# Minibinder mutations against a Deinococcus HK97-gp10 tail component

The target was the bacteriophage HK97-gp10 tail component from Deinococcus.

Target sequence: MAITFDDRALLAALTRLEQACDDLGGVADQVEGEALGHAILGARRSVYDTAASPNYQRTGDYLRGFQARARATKNAATVTVWNDVSYAPYIEYGVGPNEMTPQQILAQARANPMQPLYFGRSGLKHTVAGPAVYPATVFALWRMQTLFAGKVREAMR

Starting minibinder: MSKFDAKKIAKRLVKIASNKGGSSEELKKIKEGFEDAQDEEEEVEYLKKLLEWYAKNGLFAKAEIKEADDDDGILVATFSLNDEFIEFLKKLL

Folding the sequences together gives this model.
């Protein structure tokens, strides 16, 4: 028994799938910008969401400190997010009895990667964690996987 | 026999998915749809569903977060294609 339609349609679909696998650079580049935005949005909520307080003023150094870098090889894509300012870890993890470990932050972020984390305002002493970098890293991973799944769906159409 | 035997390809993918993902309700329905298919159009439909399931469940690729080798505390989102599947795909094409 011959499956003539399956042979031609399947070959075309698998060829498009191979082309999608060769375009990890496009996925990585898109996610780089989105992950940077995710980190900035989270930081605005945790650190800078004080526009209603006229006596509270922060510099833009923390926001300007966010960096993202995408890299792609033939078979892999990576996205890294970080913040260059020296006090960034105190904001990310918090300070004192409620400080969080990287593993705790990652676990919370994995529950809903699309949304930045928010535990309340970080404040000047950072006693409430305001993670932005690790949630953006989890988002980047989830987003690369989601975009690639979409490319597979397009290939199978 | 043609270069692309769709039933043989689907059977191989279902077996790999079963071994790696265990059983799931969605995979069971796809497998049953393949077994119950009445014509070639239904077989193609279920093959497409199987490939979408494969993508959704990470069988084309591995996603993980790794620590950067040269920077403590910097984490890297890493998305890597499954080498075994890519080699299989290249041999088909």
């Amino acid at each position: 028994m011959a499956i003539t339609f399956d042979d031609r349609a399947l070959l075309a679909a698998l060829t498009r799938l191979e082309q999608a696998c060769d375009d990890l650079g496009g996925v990585a580049d898109q996610v780089e910008g989105e992950a940077l935005g995710h980190a900035i949005l989270g930081a605005r909520r945790s650190v800078y969401d004080t526009a209603a307080s006229p006596n509270y003023q922060r510099t833009g150094d923390y926001l300007r400190g966010f960096q993202a870098r995408a890299r792609a090889t033939k078979n892999a894509a990576t996205v890294t997010v970080w913040n260059d300012v020296s006090y960034a870890p105190y904001i990310e993890y918090g300070v004192g009895p409620n400080e969080m470990t990287p593993q705790q932050i990652l676990a919370q972020a994995r529950a809903n990667p699309m949304q930045p984390l928010y535990f309340g305002r970080s404040g000047l002493k950072h006693t409430v964690a305001g993670p932005a970098v690790y949630p953006a890293t989890v988002f980047a991973l989830w987003r690369m996987q989601t975009l690639f799944a979409g490319k597979v769906r397009e290939a199978m159409r | 026999m043609s270069k692309f035997d769709a039933k043989k390809i689907a059977k191989r993918l279902v077996k790999i998915a079963s071994n790696k993902g265990g059983s799931s309700e969605e995979l069971k329905k796809i497998k049953e749809g393949f077994e119950d298919a009445q014509d070639e159009e239904e077989e193609v439909e279920y093959l497409k569903k199987l490939l979408e399931w494969y993508a959704k469940n990470g069988l084309f690729a591995k996603a993980e977060i790794k620590e950067a080798d040269d920077d403590d505390g910097i984490l890297v989102a890493t998305f890597s294609l499954n080498d075994e599947f890519i080699e299989f795909l290249k041999k088909l094409l």

All structures and binding effects described here were predicted by computation, not measured in a laboratory.

## 1. E52V

E52V, in the binder's third helix, was expected to enhance affinity and became the running best. Glu52 had made no stable target contact, whereas valine packed against the target's Arg153 and Met156. The binder's nearby Lys48 and Ala55 also gained packing, suggesting that a small hydrophobic side chain helped this helix settle against the target.

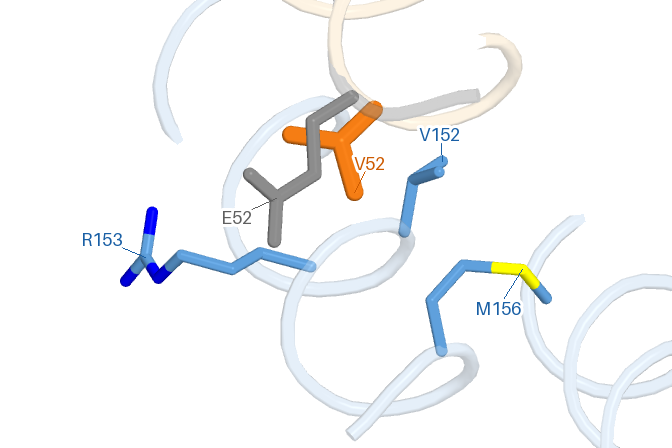
E52V beside target Val152, Arg153 and Met156, with the old side chain gray, the new one orange and target residues blue. In every panel, a dashed line is a polar contact in that particular model; the text goes by what most predictions agree on, which may be fewer bonds.

## 2. V44S

V44S left predicted affinity about the same and was not kept. Val44, also in the third helix, had rested against the target's Leu10, while serine only grazed Leu10 and Asp6. That hydrophobic contact appeared dispensable.

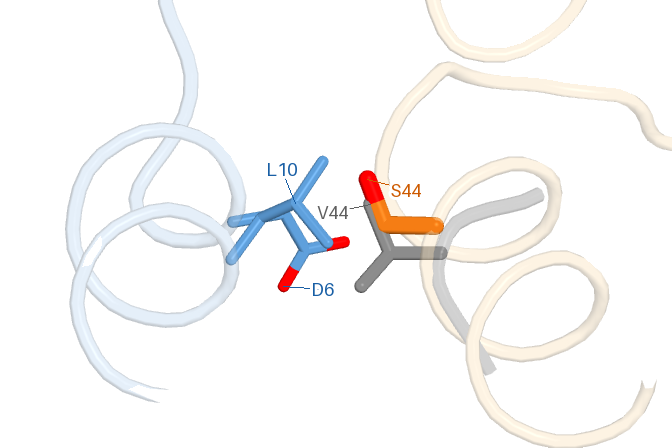
V44S with target Asp6 and Leu10.

## 3. F79I

The F79I mutant was predicted to bind more weakly than the running best and was discarded. Phe79, on the binder's second strand, had contacted the target's Leu24, Met144, Gln145 and Phe148. Isoleucine kept the backbone hydrogen bond to target Ala77 but no longer reached Gln145 or Phe148, so it probably filled this broad pocket less well than the ring.

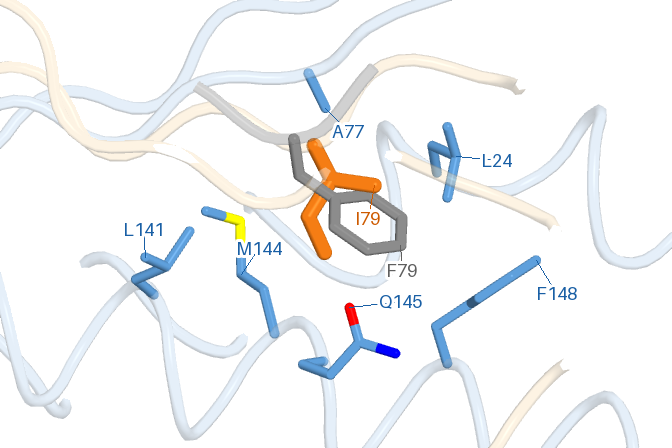
F79I among target Leu24, Ala77, Leu141, Met144, Gln145 and Phe148.

## 4. F4L

With F4L, the binder was predicted to bind more tightly, and the mutation was carried forward. Phe4, in the N-terminal loop, had lain against the target's Leu10, Leu11 and Leu14. Leucine gave up Leu14 but added packing and a backbone hydrogen bond with target Asp7. Binder Lys48 also gained a hydrogen bond to the backbone of target Met156. The smaller side chain may have seated the loop better while remaining hydrophobic.

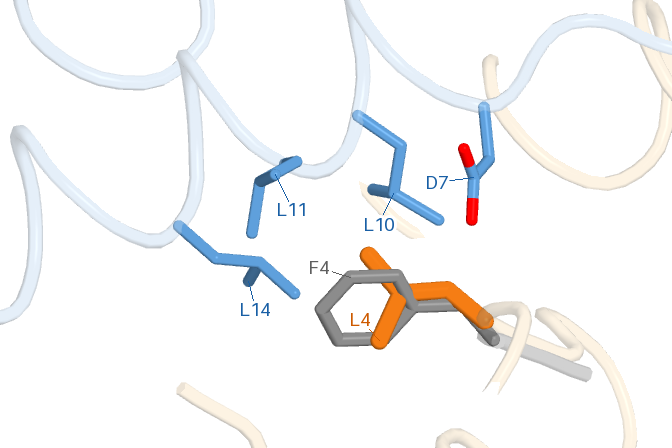
F4L near target Asp7, Leu10, Leu11 and Leu14.

## 5. A63I, I74G and L81A

Together, A63I, I74G and L81A were expected to reduce affinity sharply and were rejected. In the running best, strand residue Ala63 touched target Leu141, loop residue Ile74 touched target Trp82, and strand residue Leu81 packed among target Cys21, Leu24, Asn75 and Phe148. The mutant could not be placed reliably on the target. Crowding at position 63 and lost packing at 74 and 81 were plausible causes, but could not be separated.

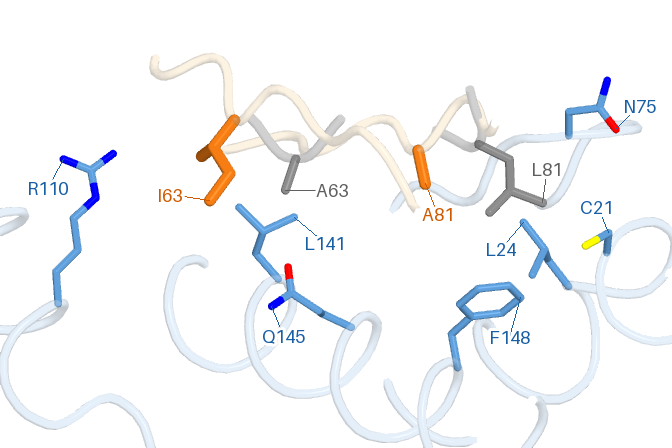
L81A and A63I laid onto the earlier design's pose, with target Cys21, Leu24, Asn75, Arg110, Leu141, Gln145 and Phe148.

## 6. F60K

F60K was predicted to weaken binding greatly and was dropped. Loop residue Phe60 had no consistent target contact in the running best, although it had touched the target's Leu17, Phe148 and Val152 in the starting design. Lysine formed a hydrogen bond to target Gln145, but the binder's Val44, Lys48 and Leu51 lost contacts. The ring may have supported the third helix beside a hydrophobic surface ill suited to a charge.

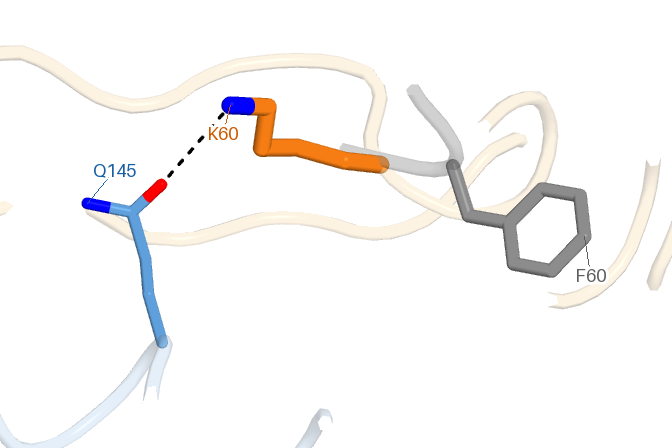
F60K with target Gln145.

## 7. L89E

A large reduction in affinity was expected from L89E, so the running best stood. Leu89, in the fourth helix, had packed against the target's Leu14, Leu17 and Glu18. Glutamate lost the leucine contacts and brought its negative charge close to target Glu18 and Asp22, probably adding repulsion to the cost of lost packing.

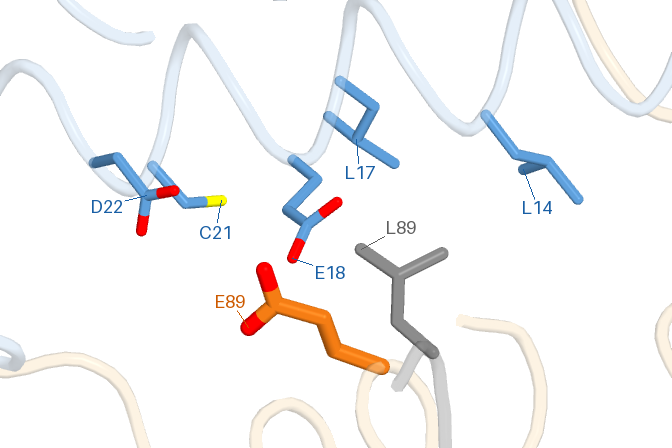
L89E near target Leu14, Leu17, Glu18, Cys21 and Asp22.

## 8. K3R, K48E and L75K

The mutant combining K3R, K48E and L75K was predicted to bind far more weakly and was not kept. Near the binder's N-terminus, Lys3 had only brushed the target, and arginine found no lasting contact. Glu48 lost the lysine's hydrogen bond and most of its packing with target Met156. On the second strand, Lys75 kept the leucine's contacts with target Val81, Tyr134 and Thr137, adding packing on Val133 and a hydrogen bond to Tyr93. Losing the Met156 contacts or partly burying a charge at 75 could have been costly, but neither was isolated.

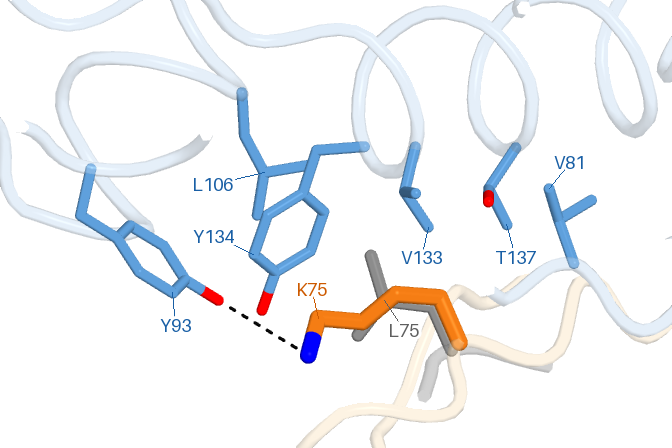
L75K among target Val81, Tyr93, Leu106, Val133, Tyr134 and Thr137.

## 9. L47Q

L47Q was expected to reduce affinity substantially and was set aside. Leu47, in the third helix, had packed against target Leu10, which glutamine scarcely reached. The binder's Leu4 and Leu51 also lost contacts, with target Asp7 and Leu17 respectively. A polar amide here probably unsettled a wider hydrophobic cluster.

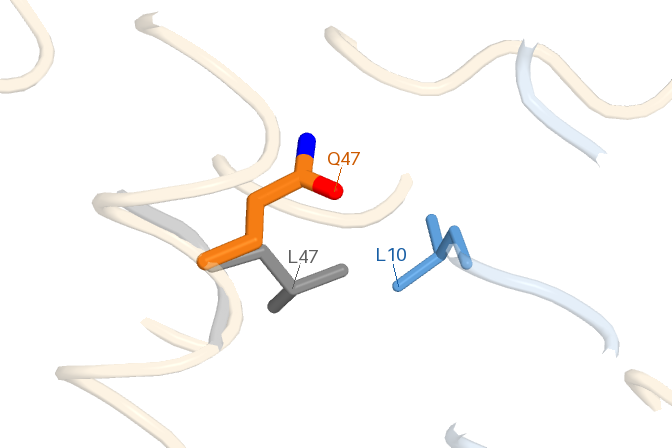
L47Q with target Leu10.

## 10. L4D

Much weaker binding was predicted for L4D, and leucine stayed. Aspartate kept none of the leucine's contacts with the target's Asp7, Leu10 and Leu11, although binder Met1 now touched Leu10. Unlike phenylalanine or leucine, a short acidic side chain offered little to these leucines and may have been repelled by Asp7.

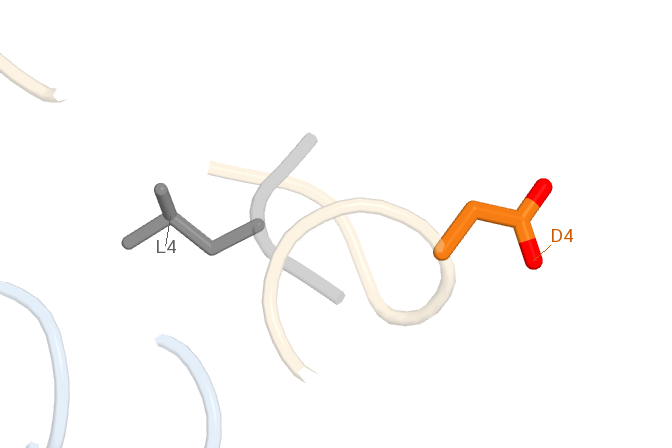
L4D, with the old binder laid onto the new pose and no target residue close enough to be drawn.

## 11. K48R

The K48R mutant was predicted to bind much more weakly and was rejected. Like lysine, arginine packed against target Met156 and hydrogen-bonded to its backbone. The only contact lost was between binder Val52 and Met156. The bulkier guanidinium group may have disturbed that packing, but the contacts did not explain so large an effect.

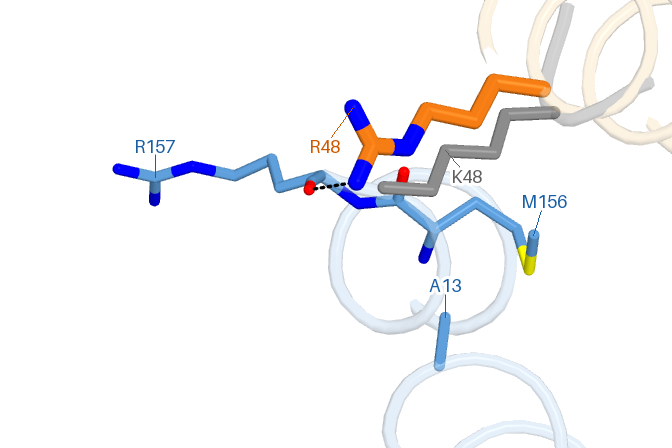
K48R near target Ala13, Met156 and Arg157.

## 12. L75Y

L75Y was expected to make little difference to affinity and was not adopted. Tyrosine still touched the target's Tyr134, reached Pro102 and Leu106, and formed a hydrogen bond to Gln103. It gave up the leucine's packing on target Thr137 and backbone pairing with Val81, so the gains and losses may have cancelled.

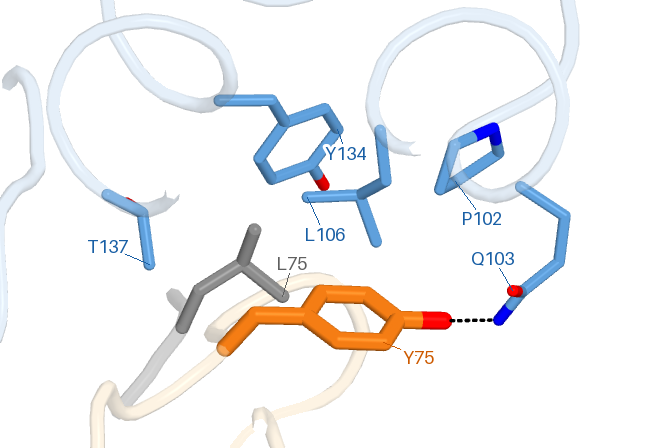
L75Y with target Pro102, Gln103, Leu106, Tyr134 and Thr137.

## 13. L81M

Predicted affinity was essentially unchanged by L81M, leaving the running best in place. Methionine reproduced the leucine's packing on the target's Cys21, Leu24, Asn75 and Phe148, along with its backbone hydrogen bond to Asn75. This pocket seemed to accept either similarly sized hydrophobic side chain.

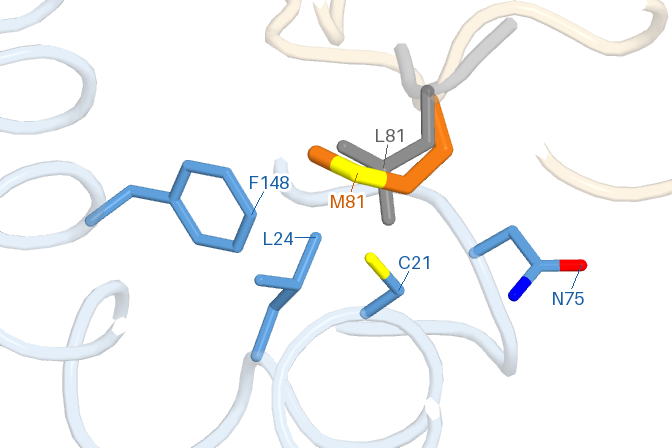
L81M among target Cys21, Leu24, Asn75 and Phe148.

## 14. A55N, E64R and F79P

A55N, E64R and F79P together were expected to reduce affinity severely and were discarded. No reliable bound arrangement emerged. Ala55, in the third helix, had fitted against target Ala149 and Val152, while Glu64, on the first strand, had only skimmed target Leu141. Proline at 79 removed both the aromatic ring and the backbone NH available for pairing with target Ala77. That made it a likely contributor, although the larger, polar Asn55 or the charge reversal at 64 could also have mattered.

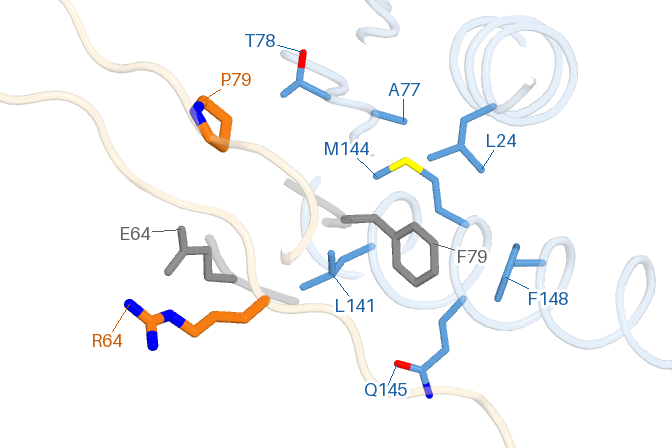
F79P and E64R laid onto the earlier design's pose, with target Leu24, Ala77, Thr78, Leu141, Met144, Gln145 and Phe148.

## 15. A6P, F34L and D72E

The mutant carrying A6P, F34L and D72E was predicted to bind more tightly and became the running best. In the first helix, Ala6 had made no regular target contact, whereas proline packed against target Phe5 and Leu10. Position 34, in the second helix, and position 72, in a loop, lacked stable target contacts before and after. The binder's Phe60, Ile65 and Leu93 gained packing, while its Lys90 lost salt bridges to target Glu18 and Asp22. Proline offered the most direct explanation but was not tested alone.

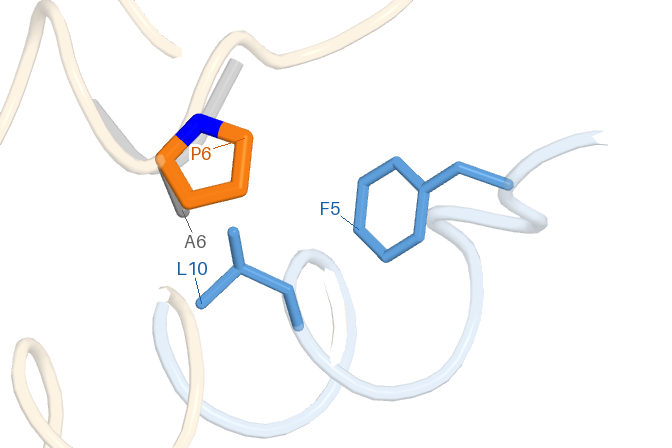
A6P with target Phe5 and Leu10.

## 16. K3L, L89F and L92F

Combining K3L, L89F and L92F was expected to reduce affinity, and none was kept. Leu3 lost the hydrogen bond that Lys3 now made to the backbone of target Phe5. In the fourth helix, Phe89 kept target Leu17 but exchanged Leu14 and Glu18 for Cys21, while position 92 went from grazing target Leu14 to grazing Leu11. The rings may have fitted this helical face poorly, though the loss could not be assigned to any single mutation.

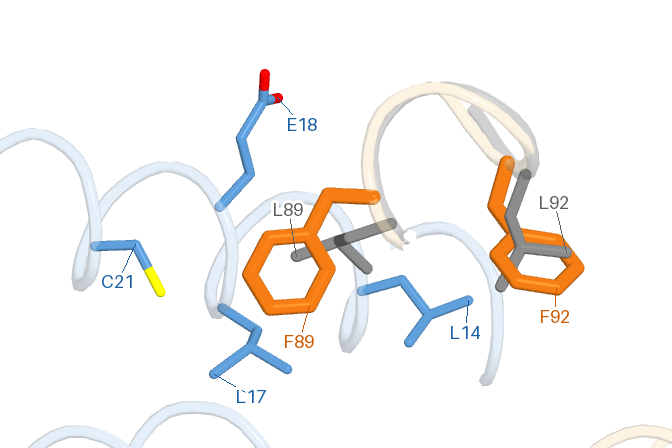
L89F and L92F near target Leu14, Leu17, Glu18 and Cys21.

## What this target wants from a binder

The best design carried F4L, A6P, F34L, E52V and D72E. It was predicted to bind far more tightly than the starting minibinder, with a confidently modelled interface.

Final sequence: MSKLDPKKIAKRLVKIASNKGGSSEELKKIKEGLEDAQDEEEEVEYLKKLLVWYAKNGLFAKAEIKEADDDEGILVATFSLNDEFIEFLKKLL

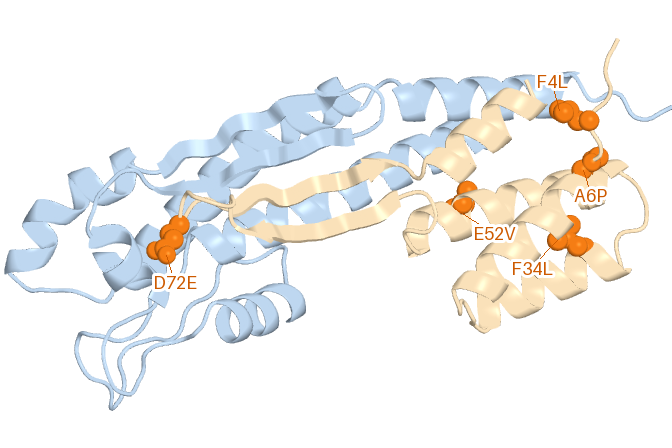
The final complex, with the target pale blue, the binder pale orange and side chains that differ from the start as orange spheres.

The predictions favored a binder strand whose residues 75, 77, 79 and 81 paired with the target's backbone at Val81, Val79, Ala77 and Asn75. Along it, they preferred phenylalanine to isoleucine at 79, facing target Leu24, Met144 and Phe148. They accepted leucine or methionine at 81, and leucine or tyrosine at 75.

They also favored hydrophobic cover for the target's Leu10, Leu11, Leu14 and Leu17, supplied by leucines at binder positions 4, 47 and 89, by Phe60 and possibly by Pro6. Beside target Met156, the preferred binder residues were valine at 52 and lysine, rather than arginine, at 48.

The predictions argued against the polar or charged replacements tried at 4, 47, 60 and 89, particularly acids near the target's Asp7, Glu18 and Asp22, although position 44 tolerated serine. Alanine at 81 and proline at 79 also looked risky, but were tried only alongside other mutations. New hydrogen bonds did not rescue mutants that lost hydrophobic packing elsewhere.